This site on WfgD, a beta-1,3-glucosyltransferase from Planctomycetota, poses a problem of mixed chemistry. Lysines and arginines lie among acidic and hydrophobic side chains, so a binder has to cover nonpolar surface while accommodating charges of both signs.

Target sequence: MPTVSVIIHTYNNEKFIAETVESVLNQTYKDYEIIVVDDGSVDATRDALLPYMHGIRYHYKENGGIASAKNAGISLSQAEFIAFLDHDDLWAPDKLRLQMECFNENPQVGLVYAKYTSFRDGKDLRTKPEKGYSGWIFKELLSKSFIQTSTVIVKRECLDAVGPYDESFSLGDEYDMFLRISNKFQCGFVDKGLTRYRVHDTNASNDDFLFDNENLGVYKKIYNNFTDLDGEEKKILRKRIAGYSMKVAEGLYRQGKLEESKQYQKEANNYLPFYKRLTGNLIFKT

Starting minibinder: MKYERFDDGDDNEYEFAYDPKTGTLFLRRRRRDDYDGRDYESISLYIIPKYKNGKKYYFLFVISDDGYDFYRFKTRKAALKKALKLLK

Predicted starting complex, target first:
Amino acid sequence: MPTVSVIIHTYNNEKFIAETVESVLNQTYKDYEIIVVDDGSVDATRDALLPYMHGIRYHYKENGGIASAKNAGISLSQAEFIAFLDHDDLWAPDKLRLQMECFNENPQVGLVYAKYTSFRDGKDLRTKPEKGYSGWIFKELLSKSFIQTSTVIVKRECLDAVGPYDESFSLGDEYDMFLRISNKFQCGFVDKGLTRYRVHDTNASNDDFLFDNENLGVYKKIYNNFTDLDGEEKKILRKRIAGYSMKVAEGLYRQGKLEESKQYQKEANNYLPFYKRLTGNLIFKT
Amino acid sequence: MKYERFDDGDDNEYEFAYDPKTGTLFLRRRRRDDYDGRDYESISLYIIPKYKNGKKYYFLFVISDDGYDFYRFKTRKAALKKALKLLK
């Protein structure tokens, strides 16, 4: 039984999937299995994987989205530690070794993450986060999403405790998961760029409305479902929900969906202290 | 509103609009520290002329990742000064 299960979810990525798998095969740490979950590809993704079939566990499934593919990978996995790798990202050769050392030195943590470096056409652009946090990081994570999925190694027991990725999210699945984990378990940070994040012209980051709406959903889920939030955490969440409600209202207004925009403006008022509420006034009008 | 956008040749995307029907001035900065949408920040600012007891004032409304705020000013110049400070 391997110590680490590496989960690579993929969908229509014939161009980069082989390179991603090679970055795992080149790890100096060797006690792992590789699980590739093909989320219903219709291009040459499987063909690109044929040379590697002897070294991976390939699983094809009907398309269900990124969270669904990650959940399938977790269900197929056997190891105590789960590592996630997006199908177009790369690992540095010592990533698994260094992050497993962090677990060994800090047995109380349930999740270890690291810095990542964005790159395009083989050239490094930036390494993030500039500041990482260790220990109880839930409050910091509520304020800013700084954990990239391809940097994460997590104990199986953490996933068992918080449950699967929420498949209702298409972009917010990772932030939702890491918020749930960081609320229950301490986290470790390795201050090295151990993951390389590939930049595309087609990155989904340009869909501002989808991004804002998904973040609103994550914050509402946490606020409404967590029973152990302290006063500061509730204050952070109320501010985030109010802010993202107004961003969603702004987006709906620009789409001409005026009644929906009004609903989100009114909802935003419910999450702020009385003295900050927009009494009797709507900002986005015809 | 007709929205106009420009980049500063760096990480910041700026947007502005003026609505002559309402007199509303809109300003926004979107900062992407890199090409990773995860590290996305934005601030939107609306300067809206309003009337109270027949007197004109300017309502500055601010939307950010951490909530929203509003301010009141007697002049558009004062509201704009505050808005530009917040955009920095």

Structures and outcomes here are computed rather than measured, with each effect drawn from a comparison of modelled interfaces. Every variant is built on the template, the best design so far, and compared with it. The binder has 88 residues, and all residues numbered above 100 belong to the target.

## Variant 1: R5D, R32S, F61R, S64T

With R5D, R32S, F61R and S64T, the modelled interface deteriorates. F61, on strand 5, rests against target M246, L278 and I283. Arginine gives up M246 and hydrogen-bonds to the backbone of N281, while S32 loses the salt bridge to target D208 and the binder shifts. Placing a charge among hydrophobic residues may be costly, but the swaps cannot be separated.

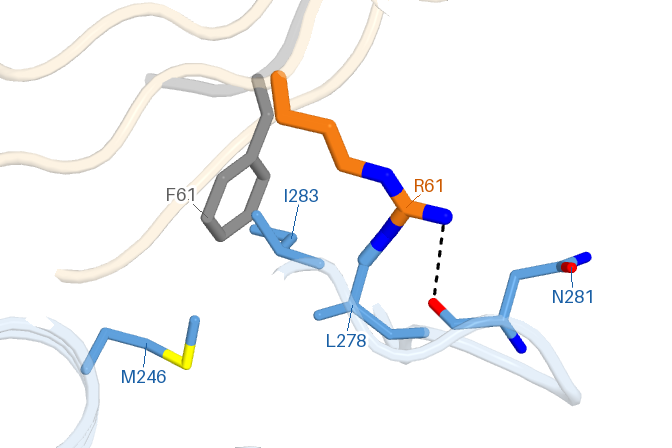
F61R near target M246, L278, N281 and I283, with the old side chain gray, the new one orange and target residues blue. Throughout, dashed lines are the polar contacts of just the one model drawn; a bond that most other predictions lack is treated as absent in the text.

## Variant 2: Y3M, R5L, D65V, F70L

Predicted affinity is lower after Y3M, R5L, D65V and F70L. Loop residue 65 trades its salt bridge with target K247 for packing against R240, Y244 and K247. Positions 3 and 5 leave target R254, and L70 keeps L278 but loses K276. Relieving the repulsion between R5 and R254 apparently does not offset the losses.

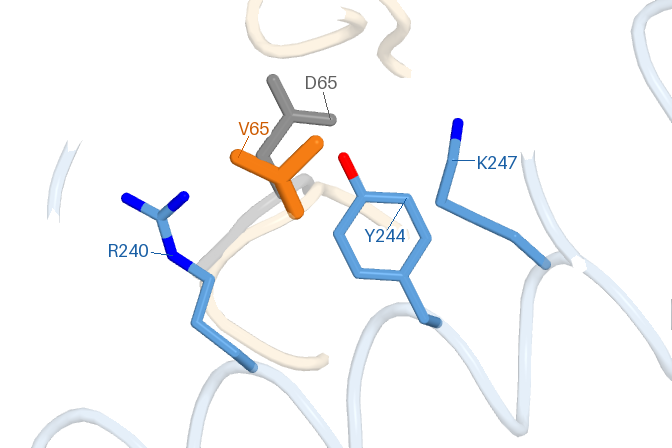
D65V beside target R240, Y244 and K247.

## Variant 3: F70Q

F70Q gives a predicted gain and becomes the template. The phenylalanine on strand 6 lies against target K276 and L278, which glutamine only grazes, so local contacts do not explain the result. The benefit may arise elsewhere: binder D33 gains a salt bridge to R126, and D34 a hydrogen bond to S118.

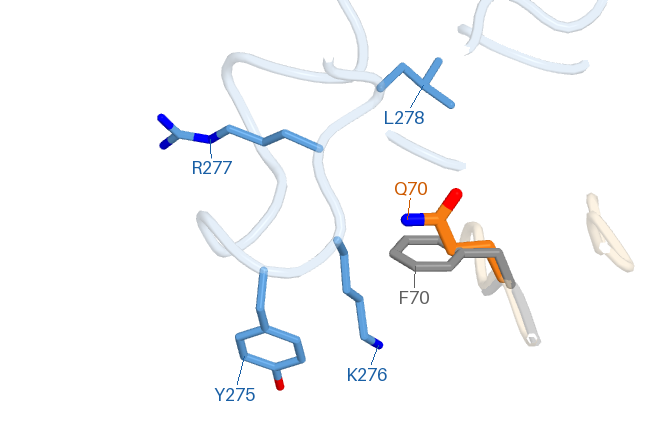
F70Q beside target K276 and L278.

## Variant 4: D36V, Y46M, I48F, G67E

D36V, Y46M, I48F and G67E make the design far less likely to bind, by the model. Valine cannot keep the D36 hydrogen bond to target Y116 or its salt bridge to K128, and methionine lacks the hydroxyl that Y46 offers E250. F48 still meets I283, E67 pairs with K276, and the binder moves. The lost polar contacts are a plausible cause.

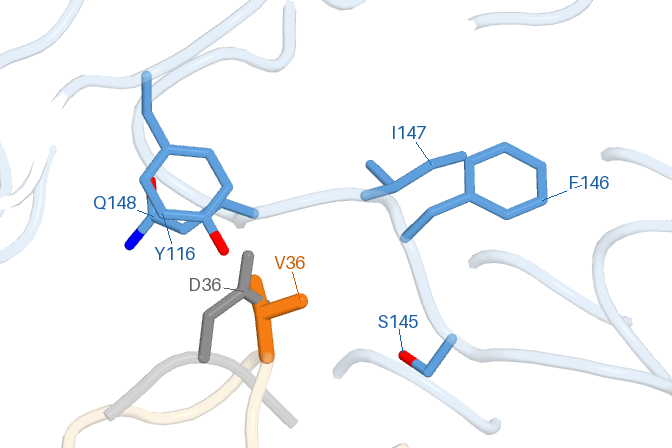
D36V near target Y116 and Q148, with the old binder laid onto the new pose.

## Variant 5: F26I, S44N, F61Y, Q70R

Combining F26I, S44N, F61Y and Q70R brings a large predicted loss. Position 26, on strand 3, lets go of target R254, and N44, on strand 4, fails to keep serine's hydrogen bond to E250. Y61 retains I283, while R70 merely brushes T279. Both lost contacts may matter, as may the added positive charge in a basic neighborhood.

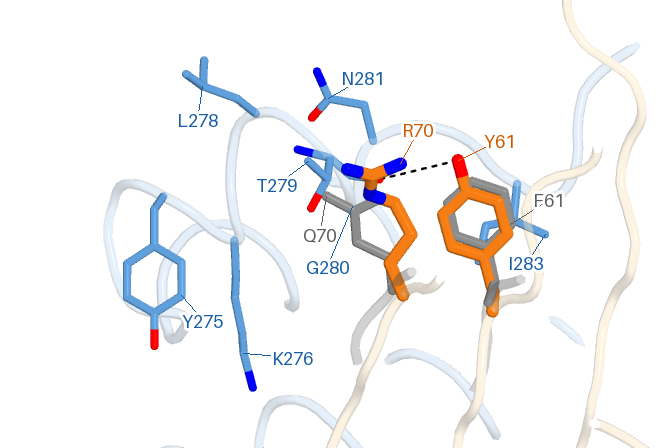
Q70R and F61Y near target K276, T279, N281 and I283.

## Variant 6: K50E, F61Y, D66E, Q70I

With K50E, F61Y, D66E and Q70I, the modelled interface improves, and all four swaps enter the template. E50 removes a positive charge near target K285, and Y61 adds a hydrogen bond to N281 while staying against I283. E66 loses the salt bridge to R240, and I70 makes only glancing contact. Reduced repulsion and the new bond may help, though F61Y also appears in variant 5 and cannot be credited alone.

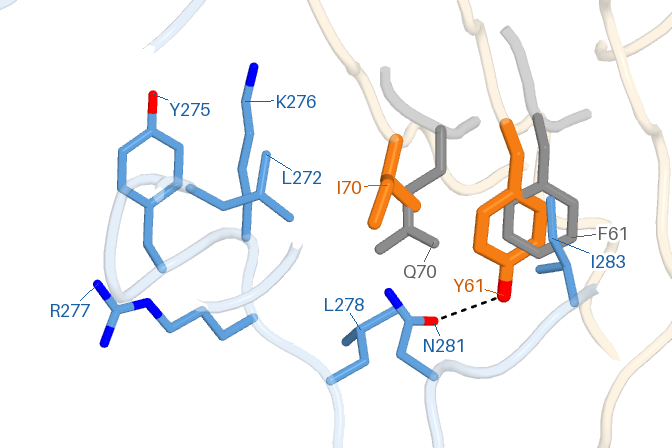
F61Y and Q70I near target L272, K276, N281 and I283.

## Variant 7: R28V, R30E, D39G, I63L

R28V, R30E, D39G and I63L leave predicted affinity far lower. Both strand 3 arginines pair with target D208; valine abandons it, and glutamate confronts it with a like charge. G39 forfeits salt bridges to K128 and K144, whereas L63 keeps M246 and F284. Broken charge pairing is the likeliest explanation.

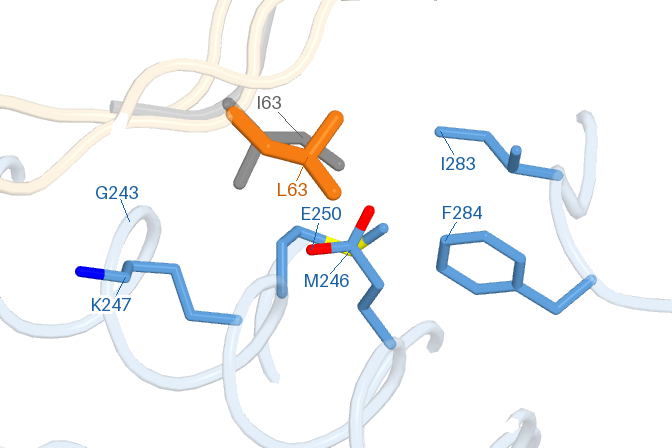
I63L among target M246, K247, E250 and F284.

## Variant 8: R28K, R38F, Y40R, S64E

Together, R28K, R38F, Y40R and S64E produce a predicted loss. F38 touches target Q148 and E174 but cannot replace the arginine's salt bridge to E174. Position 28 switches from D208 to E250, while R40 pairs with D208 and stays against F211. E64 hardly reaches the target. Covering E174 without balancing its charge may contribute.

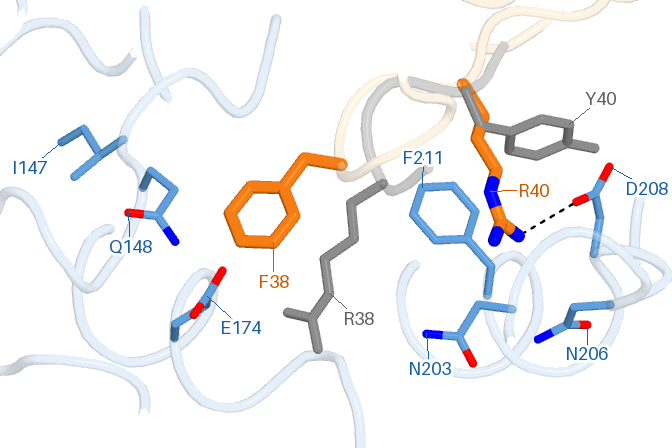
R38F and Y40R near target Q148, E174, D208 and F211.

## Variant 9: S42D

By the model, S42D makes binding less likely. On strand 4, a hydrogen bond to target K247 becomes a salt bridge, but binder R32 and R38 lose their bridges to D208 and E174. An attractive local pair may not repay the cost of dehydrating a carboxylate and disturbing other contacts.

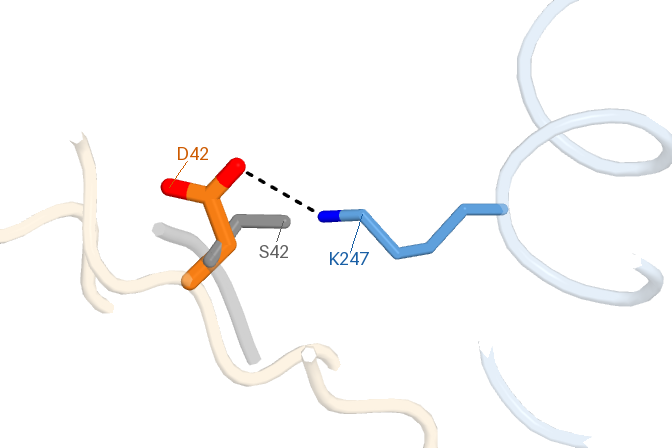
S42D beside target K247.

## Variant 10: D65G

D65G leaves predicted affinity about the same, so the template stands. The aspartate hydrogen-bonds to target R240 and Y244 and pairs with K247, while glycine scarcely touches them. These loop contacts may be worth little overall, or a new hydrogen bond from binder Y40 to K247 may compensate.

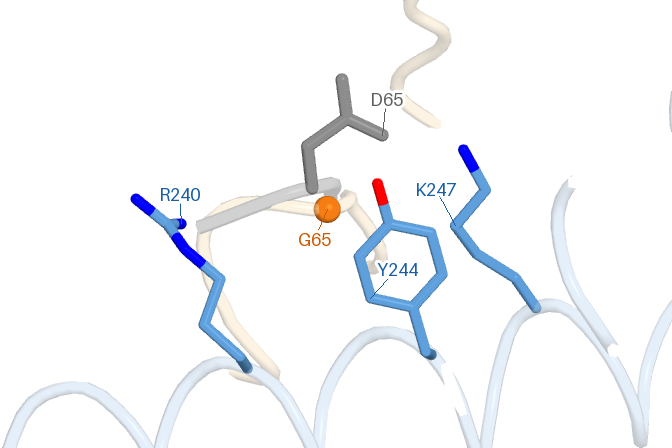
D65G beside target R240, Y244 and K247.

## Variant 11: Y68H

After Y68H, the modelled interface deteriorates. The strand 6 tyrosine covers a hydrophobic patch of target A242, M246, A268 and L272. Histidine is smaller and more polar, and no longer reaches A268. Poorer coverage probably accounts for the loss, although contacts from binder loop residues 33 to 35 also rearrange.

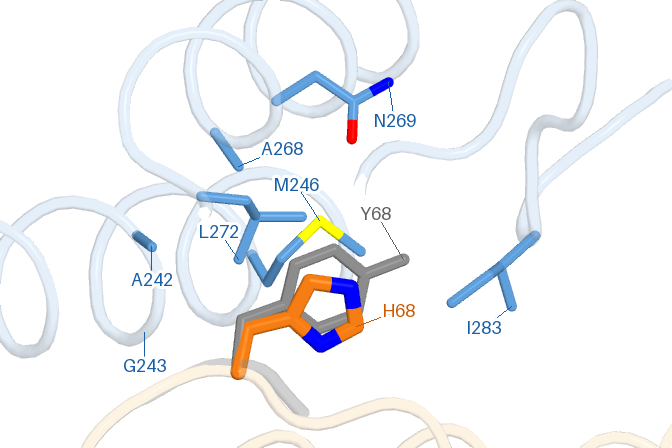
Y68H against target A242, M246, A268 and L272.

## Variant 12: Y35P, R38N, I48S, Y68F

Y35P, R38N, I48S and Y68F lower predicted affinity. Position 35 moves from target L125 and R126 to S118, Y197 and V199. N38 loses the E174 salt bridge, S48 loses I283, and F68 exchanges A268 for I283. The ring at 68 keeps most of its packing, so the cost may lie in the other swaps.

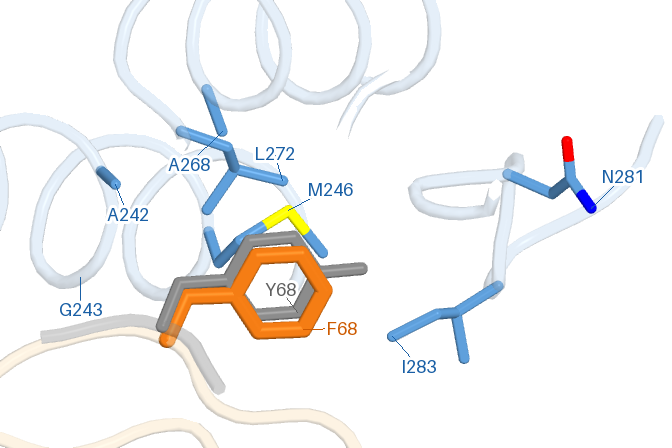
Y68F among target A242, M246, A268, L272 and I283.

## Variant 13: D65Q

With D65Q, the modelled interface holds level, and the swap is not kept. Glutamine preserves the backbone hydrogen bond to target R240 and the packing against Y244, but loses the K247 salt bridge. Binder Y40 again picks up K247, which suggests that this bridge is replaceable.

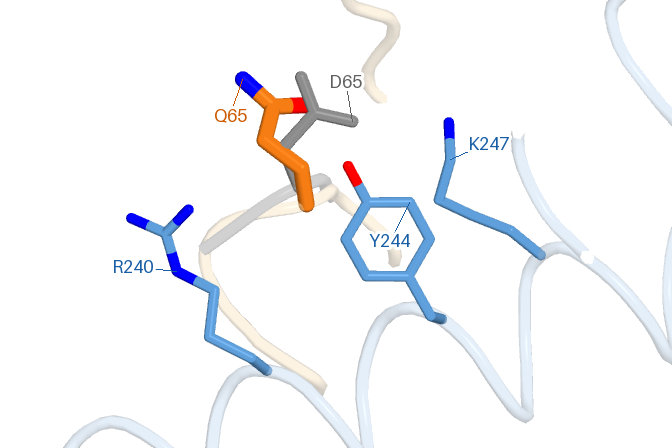
D65Q beside target R240, Y244 and K247.

## Variant 14: P20K, D33G, Y35R, Y68L

The set P20K, D33G, Y35R and Y68L is a predicted loss. G33 surrenders salt bridges to target R126 and K128, R35 turns toward Y197, and L68 retains only M246 and L272. Position 20 has no lasting target contact either way. Weaker charge pairing and a less covered hydrophobic patch could both contribute.

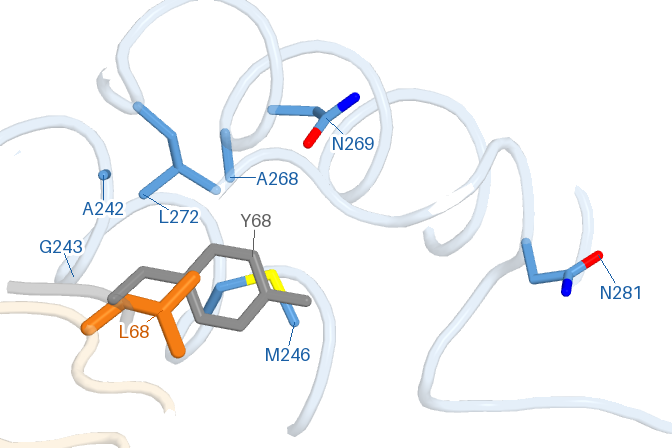
Y68L near target A242, M246, A268 and L272.

## Variant 15: Y35H

Y35H is about as likely to bind as the template, by the model, and is not carried forward. Histidine leaves target L125 and R126, forming hydrogen bonds to R120 and N206 and backbone bonds with Y197 and S205. Binder D33 meanwhile loses its bridge to K128. This loop seems to have alternative arrangements of similar value.

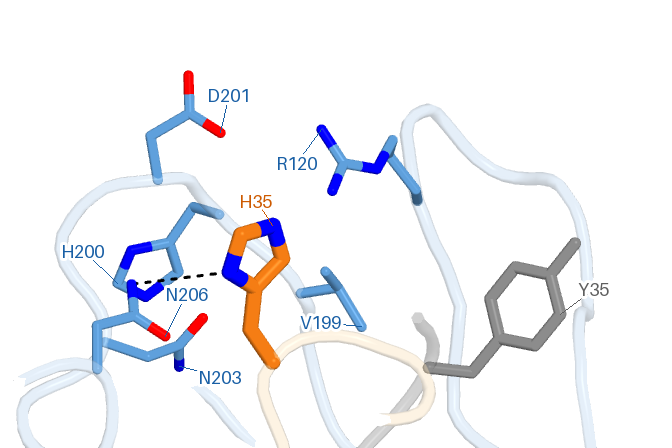
Y35H near target R120, V199 and N206, with the old binder laid onto the new pose.

## Variant 16: D36S, R38F, Y40Q, I63L

With D36S, R38F, Y40Q and I63L, predicted affinity is lower. S36 keeps its hydrogen bond to target Y116 but loses the K128 salt bridge. F38 trades the E174 bridge for broad packing that includes L171, Y175 and F211. Q40 leaves D208 for S205, and L63 keeps M246 and F284. The added packing apparently fails to make up for the lost charge pairs.

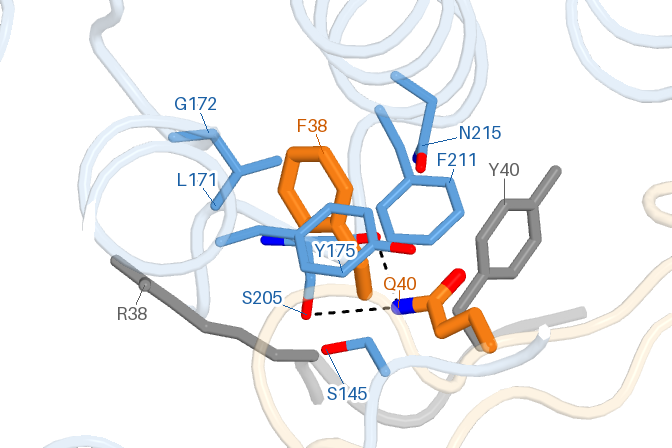
R38F and Y40Q near target L171, Y175, S205 and F211, with the old binder laid onto the new pose.

## The resulting design

The best design is variant 6, which differs from the start by K50E, F61Y, D66E and F70I, the last reached through glutamine. Its interface is confidently modelled, and its predicted affinity is far higher than that of the starting binder.

Final sequence: MKYERFDDGDDNEYEFAYDPKTGTLFLRRRRRDDYDGRDYESISLYIIPEYKNGKKYYFLYVISDEGYDIYRFKTRKAALKKALKLLK

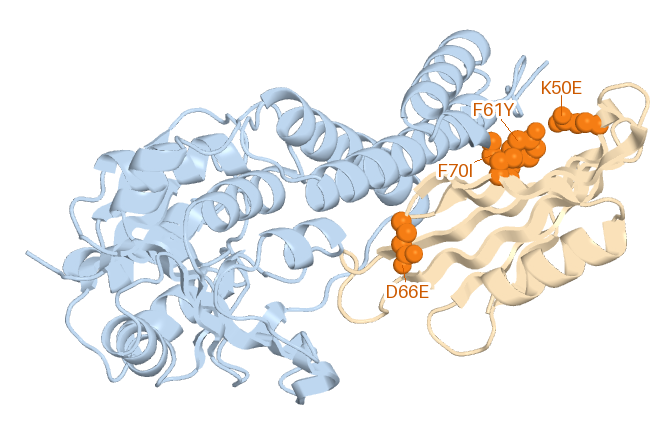
The final complex, with the target pale blue, the binder pale orange and side chains that differ from the start as orange spheres.

## What the target wants

The predictions favor charges matched to each part of the site: acidic loop residues at 33, 36 and 39 facing target R126, K128 and K144, and arginines at 28, 30 and 32 facing D208 and at 38 facing E174. They also favor keeping hydroxyls at 44 and 46 for E250, and nonpolar bulk at 48, 61 and 63 around M246, I283 and F284. These preferences rest on combined swaps, so individual contributions remain uncertain.

Single swaps more directly support tyrosine over histidine at 68 and serine over aspartate at 42. Positions 35 and 65 tolerate some change, and 70 needs no aromatic ring. By the model, the changes to avoid are stripping the acidic loop, placing an acid against D208, leaving E174 unpaired and shrinking the side chain at 68.